A nanobody against an HPt domain-containing protein from Paracoccaceae

The starting design was a 112-residue nanobody (VHH) resting on a largely helical face of its target, an HPt domain-containing protein from Paracoccaceae. All structures and binding effects described here were computed, and none were measured.

Target sequence: MTESWAQAIIPQFLDLTASRQIEIEIERGNLEAGTDPKHAAREIGKIVHKIAGTAASLGFPGLGAQAQTVESLCHQAAASPARDLDPALKRHLLRALDDLNQELDRVLVTTV

Starting nanobody: EVQLVESGGGLVQAGGSLRLSCVASGISIRHHMLAWYRQPPGNERDWVATILRTVTFYADSVKGRFTVSRDNAKNTLYLQMNSLEPEDTATYYCWDSNVKIWGQGTLVTVSS

Predicted complex (target, then binder):
Amino acid sequence: MTESWAQAIIPQFLDLTASRQIEIEIERGNLEAGTDPKHAAREIGKIVHKIAGTAASLGFPGLGAQAQTVESLCHQAAASPARDLDPALKRHLLRALDDLNQELDRVLVTTV
Amino acid sequence: EVQLVESGGGLVQAGGSLRLSCVASGISIRHHMLAWYRQPPGNERDWVATILRTVTFYADSVKGRFTVSRDNAKNTLYLQMNSLEPEDTATYYCWDSNVKIWGQGTLVTVSS
Repeated sequence: MTESWAQAIIPQFLDLTASRQIEIEIERGNLEAGTDPKHAAREIGKIVHKIAGTAASLGFPGLGAQAQTVESLCHQAAASPARDLDPALKRHLLRALDDLNQELDRVLVTTV
Repeated sequence: EVQLVESGGGLVQAGGSLRLSCVASGISIRHHMLAWYRQPPGNERDWVATILRTVTFYADSVKGRFTVSRDNAKNTLYLQMNSLEPEDTATYYCWDSNVKIWGQGTLVTVSS
């Protein structure tokens, strides 16, 4: 029963995770280019919130931790009163996104 | 050593179709996030489509007309472009997000 349940859930989780990674990459491009960066941060925050909520329970606590880090930085960016992001916060968020991306790659490669 | 090489560009009349190819060498693209971008004359490079695993995403301007796909055995990314419009005139680039490399580009000209 546990093995059958896991076999049914894991492929769906991997496809959902791939979809989320694509969406994050699109918004990361907007963030880096300065195209509506607070909106990009808000959208990334929504996506990583969903990742953080499920990753640990499915056996990916490292992914969950990185997603929480990115989510916290996205909240800081969205809460800023300035139109543009503080350069140090932007650099920190981009680095955290790179770390999250490495965890996402590990998840998608390891289970395939 | 690692290269992406686009081909298949050319001159086509509005309403026509083209299929672009991007052949990778020096790396396997099997698990990579791959994308097509385009740069219209005198404009910035715009995202067109992305593929990761079985998941595809498209810019609104090309949805329903363009299809991204890949053949892992040939280490090749494709872009099928149908119902081409003059606004699709651009140099098309492939992008590998995992190794962060661009191809050289292939020019597509759509005449009215």

Residues are numbered sequentially along each chain, not by an antibody scheme. CDR2 supplied much of the interface: T50, L52, V55 and F57 surrounded the target's I22, L52 also reached the target's A18, Q21 and L108, and R53 formed a salt bridge with its D15. In CDR1, H31 touched target V109, and M33 lay against target Q21, I22 and E25. Framework W47 covered target I26, while S97 and N98 in CDR3 hydrogen-bonded to target E25 and D105, respectively.

The short version for the first variant, T54R/S97R, was much better predicted binding. T54 had only grazed the target's D15, whereas R54 formed a salt bridge with it. R97 exchanged serine's hydrogen bond for packing against target E25 and a salt bridge to target D105, which lost its bond to binder N98. Long, positive side chains plausibly suited both acidic patches, though their separate contributions were unknown. This became the working design.

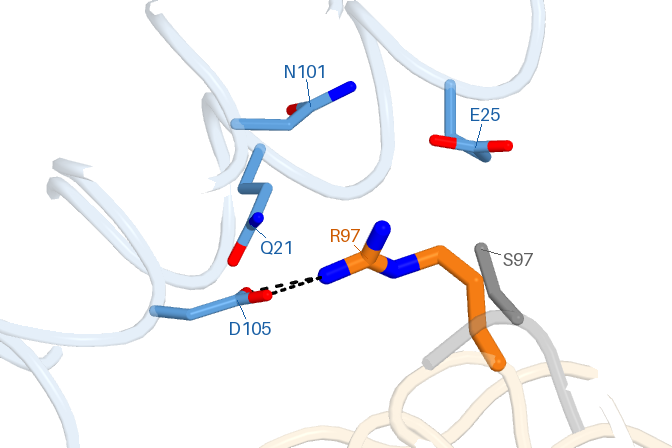
S97R near target Q21, E25, N101 and D105, with the old side chain gray, the new one orange and target residues blue. Only one of the repeated predictions is pictured each time, with dashes for its possible hydrogen bonds; only those that persist from model to model count as bonds in the text.

R54Y/F57L/N98G looked like a step backward in the prediction. Tyrosine gave up the salt bridge to target D15, the smaller leucine no longer reached target S19, and glycine dropped a faint contact with target D105. R97 gained a salt bridge to target E25, apparently not enough to compensate.

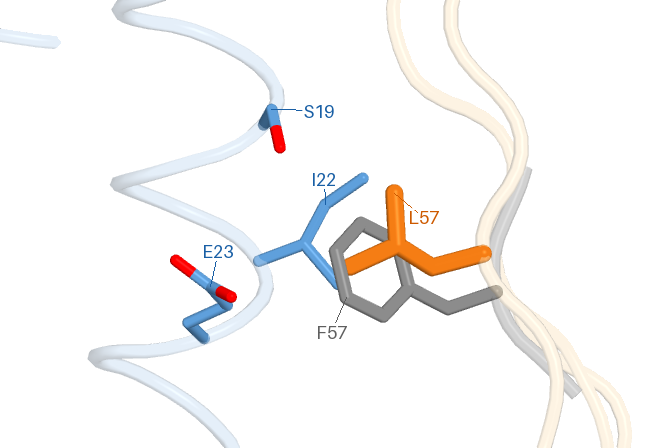
F57L beside target S19, I22 and E23.

Predicted binding dropped with R54T/R97T. T54 hardly touched target D15, and T97 kept contact with target E25 but could not bridge to D105. Binder N98 recovered its hydrogen bond there, but a neutral partner seemed a poor replacement for the lost charge pairs.

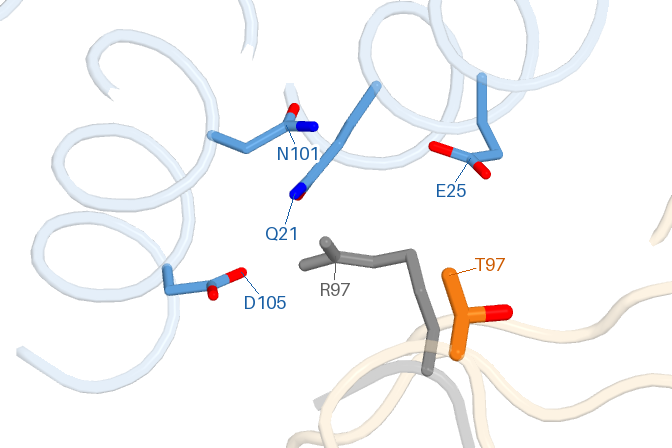
R97T near target Q21, E25, N101 and D105.

Carrying R30Q/R53I/F57L, the nanobody was predicted to bind far more weakly, and no reliable pose emerged. R30 in CDR1 had made no steady contact, so removing R53's salt bridge to target D15 and shrinking F57 beside target I22 were the likelier causes.

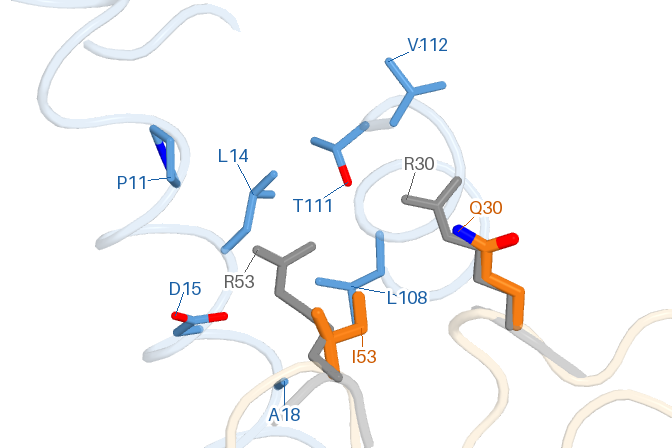
R53I and R30Q laid onto the earlier design's pose, near target L14, D15, A18 and L108.

For L52Q/R53K/R97D, the short version was much worse predicted binding, again without a dependable pose. Glutamine put a polar group where leucine had met the target's hydrophobic A18, I22 and L108, and aspartate reversed the charge facing target D105. Either could have outweighed the milder lysine mutation.

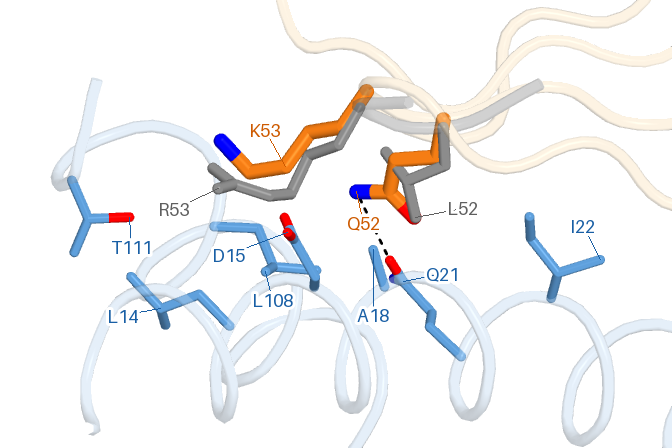
R53K and L52Q near target D15, A18, I22 and L108.

R54K/R97Y/N98R looked like a large step backward in the model. K54 preserved the salt bridge to target D15, though not arginine's packing. Y97 lay against target E25 but lost the bridge to D105, and R98 touched that aspartate without restoring it. Moving the positive charge one position along apparently did not substitute for having it at 97.

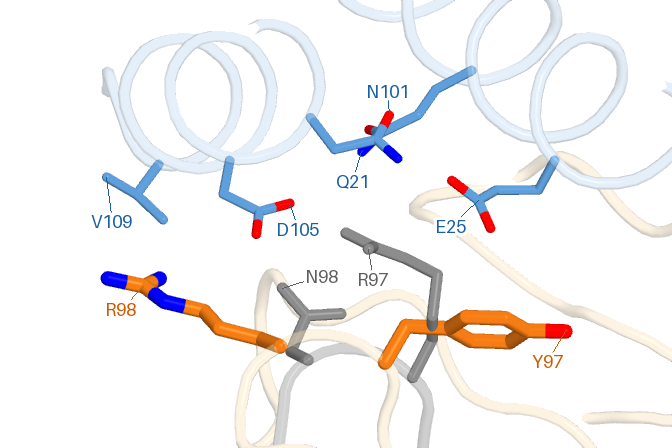
R97Y and N98R near target E25, N101, D105 and V109.

Predicted binding rose with S28T/H31N/F57K. In CDR1, position 28 stayed off the target, and position 31 shifted from target V109 to V112. K57 kept phenylalanine's packing on target S19, I22 and E23, adding a hydrogen bond to S19 and a salt bridge to E23. Lysine's greasy stem and charged tip plausibly suited this mixed surface, although N31 may also have helped. This variant became the working design.

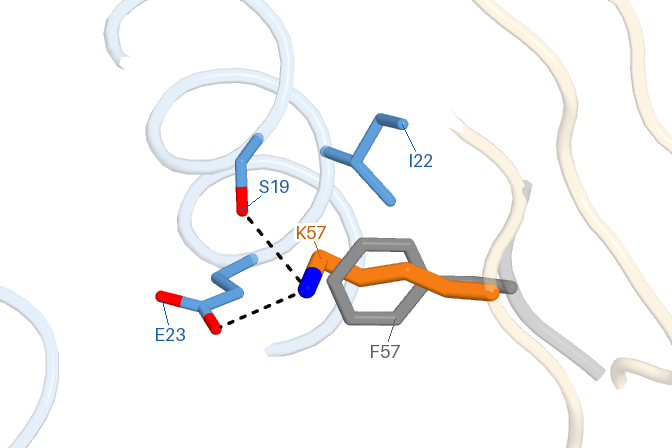
F57K beside target S19, I22 and E23.

With R53K/K57R, the nanobody was predicted to bind about as well as the working design, which was retained. K53 traded the bridge to target D15 for a hydrogen bond to the backbone of target L108. R57 lost target S19 but still paired with E23. Those particular contacts therefore seemed negotiable, at least with both positions still positive.

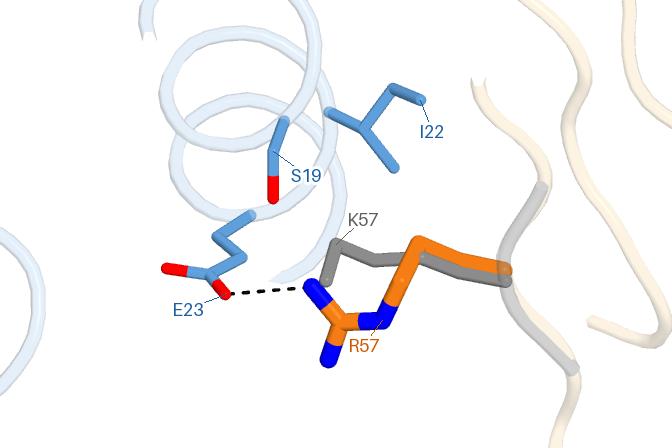
K57R beside target S19, I22 and E23.

The prediction for L52M/R53V/K57W was, in short, much worse binding. The pose was too uncertain to read contacts from. The mutations removed the charges facing target D15 and E23 at 53 and 57 while reshaping the hydrophobic center at 52, so no single cause could be assigned.

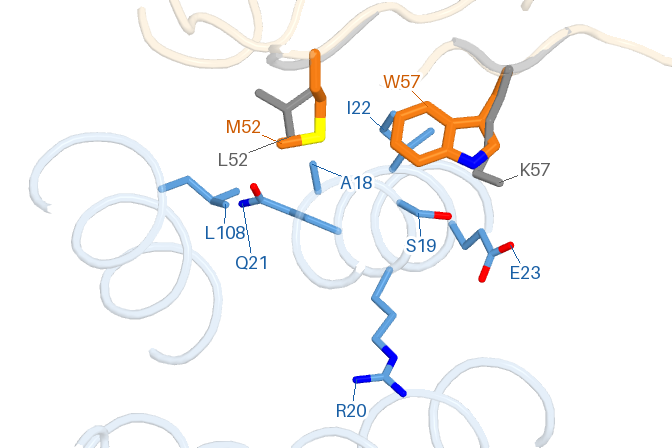
L52M and K57W laid onto the earlier design's pose, near target A18, S19, I22, E23 and L108.

T28S/K57V looked like a setback when modelled. Position 28 made no steady contact either way, while valine kept only target I22, losing the hydrogen bond to S19 and the salt bridge to E23. The loss most likely arose at 57, where a short, nonpolar side chain could not serve the polar neighbors.

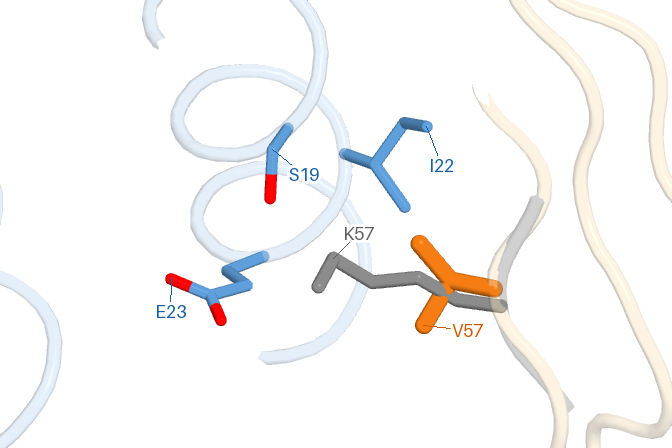
K57V beside target S19, I22 and E23.

Computed binding fell with T50S/R97D. S50 still touched target I22. D97, however, lost the bridge to target D105 and put a negative charge beside target E25. Its new hydrogen bond to target N101, and a bridge from binder K100 to E25, apparently did not offset this.

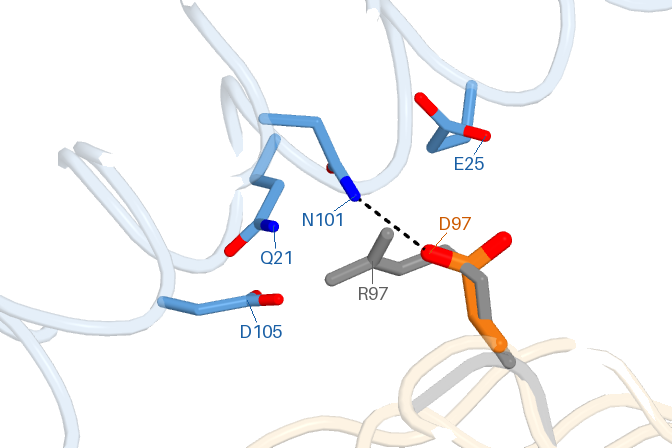
R97D near target Q21, E25, N101 and D105.

Carrying V55G/K57E, the nanobody was expected to be a far weaker binder, and it could not be placed reliably. Glycine removed a side chain that had touched target D15, A18, S19 and I22, and glutamate would have faced the like-charged target E23. Both were plausible liabilities.

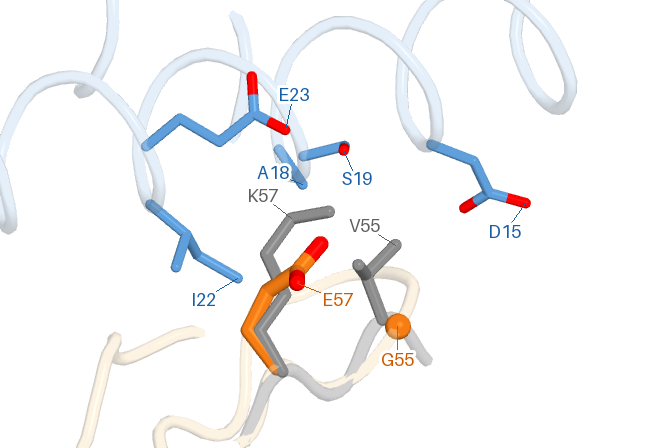
K57E and V55G laid onto the earlier design's pose, near target D15, A18, S19, I22 and E23.

The short version for N31Y/R97H/N98D was much worse predicted binding. Y31 lost contact with target V112. H97 hydrogen-bonded to target E25 but gave up the bridge to D105, and D98 brought a negative charge close to that same aspartate. CDR3 had probably turned an attraction into a repulsion.

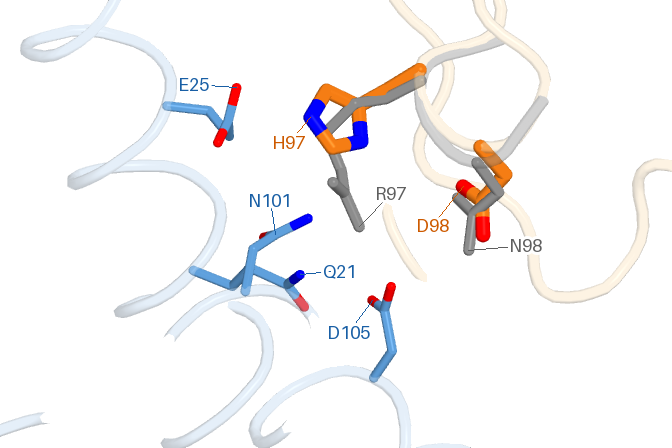
R97H and N98D near target Q21, E25, N101 and D105.

R53Y/R54I/V55W looked like a step backward in the computation. Both arginine bridges to target D15 disappeared, with Y53 moving to target V112 and I54 losing contact. W55 hydrogen-bonded to D15 and spread toward target L14, L108 and V112, but left S19 and I22. Binder K57 also lost its packing on target S19, while binder K100 paired with target D98 but approached the like-charged target R28. The added bulk seemingly could not replace the charges.

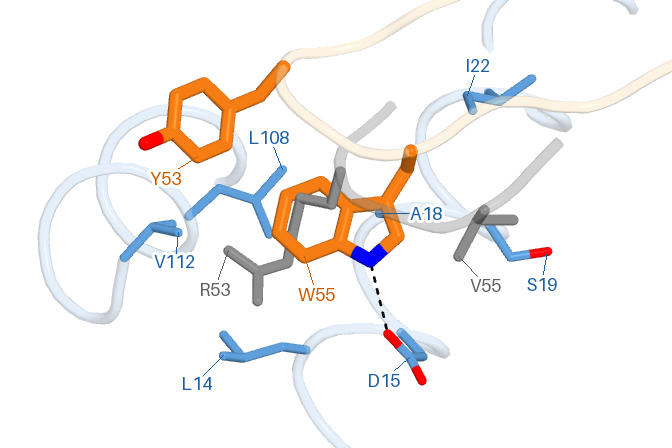
V55W and R53Y near target L14, D15, A18, I22, L108 and V112.

Predicted binding dropped steeply with M33S/R97L, leaving no trustworthy pose. Serine was probably too short to replace methionine against target Q21, I22 and E25, and leucine offered no charge to target D105.

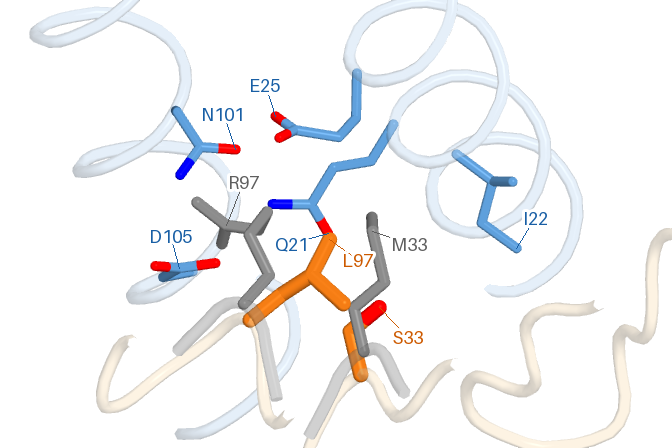
R97L and M33S near target Q21, I22, E25 and D105.

With M33Y/K57W, the nanobody was predicted to bind far more weakly than the working design. Y33 lost target I22, and W57 lay on target I22 and I26 without lysine's bonds to S19 and E23. Binder R54 and V55 also lost packing on target D15, as did R97 on target E25, suggesting that the large rings unsettled the wider fit.

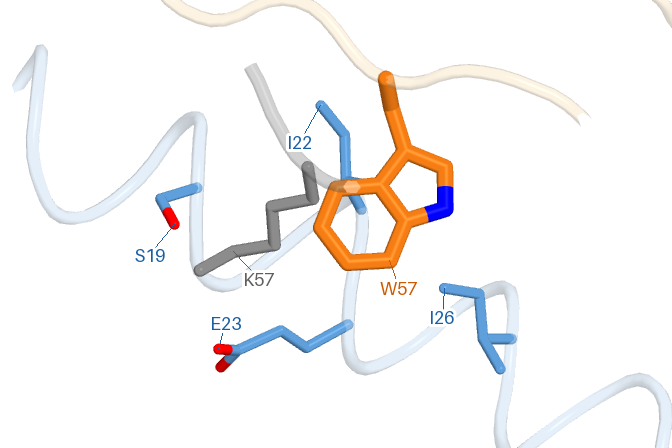
K57W beside target S19, I22, E23 and I26.

In short, T50F/L52S/R97L gave much worse predicted binding and no credible pose. Phenylalanine may have crowded target I22, serine removed leucine's hydrophobic bulk beside it, and L97 could not pair with target D105. These effects could not be separated.

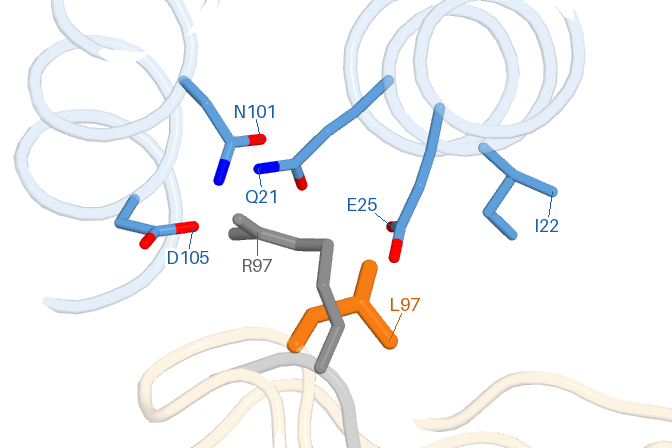
R97L near target Q21, I22, E25, N101 and D105.

The best design overall was therefore S28T/H31N/T54R/F57K/S97R, which had a confidently modelled interface and was predicted to bind far better than the start.

Final nanobody: EVQLVESGGGLVQAGGSLRLSCVASGITIRNHMLAWYRQPPGNERDWVATILRRVTKYADSVKGRFTVSRDNAKNTLYLQMNSLEPEDTATYYCWDRNVKIWGQGTLVTVSS

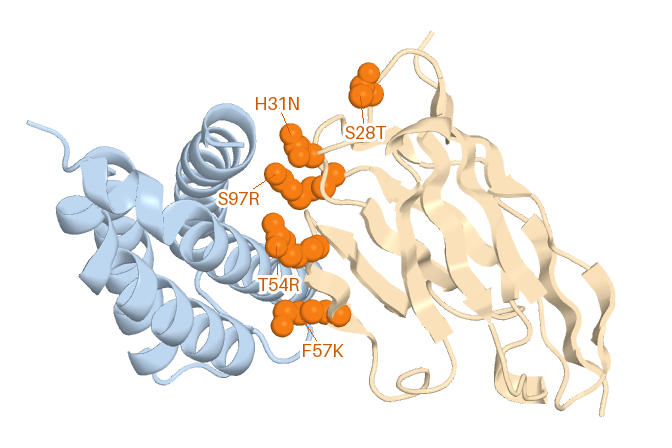
The whole final complex, with the target pale blue, the binder pale orange and side chains that differ from the start as orange spheres.

The predictions favored a binder that covered the target's hydrophobic center and met its acidic rim with long, positive side chains. Binder M33, T50, L52 and V55 supplied modestly sized packing around target I22, with W47 on target I26. At the rim, the favored residues were R53 and R54 for target D15, K57 for target S19 and E23, and R97 for target E25 and D105. Lysine at 53 together with arginine at 57 was tolerated. The predictions argued against acidic residues at 57, 97 or 98, uncharged replacements for the rim's arginines and lysine, and marked shrinking or enlarging of the central side chains. Because every variant combined mutations, these preferences remained inferences about individual positions.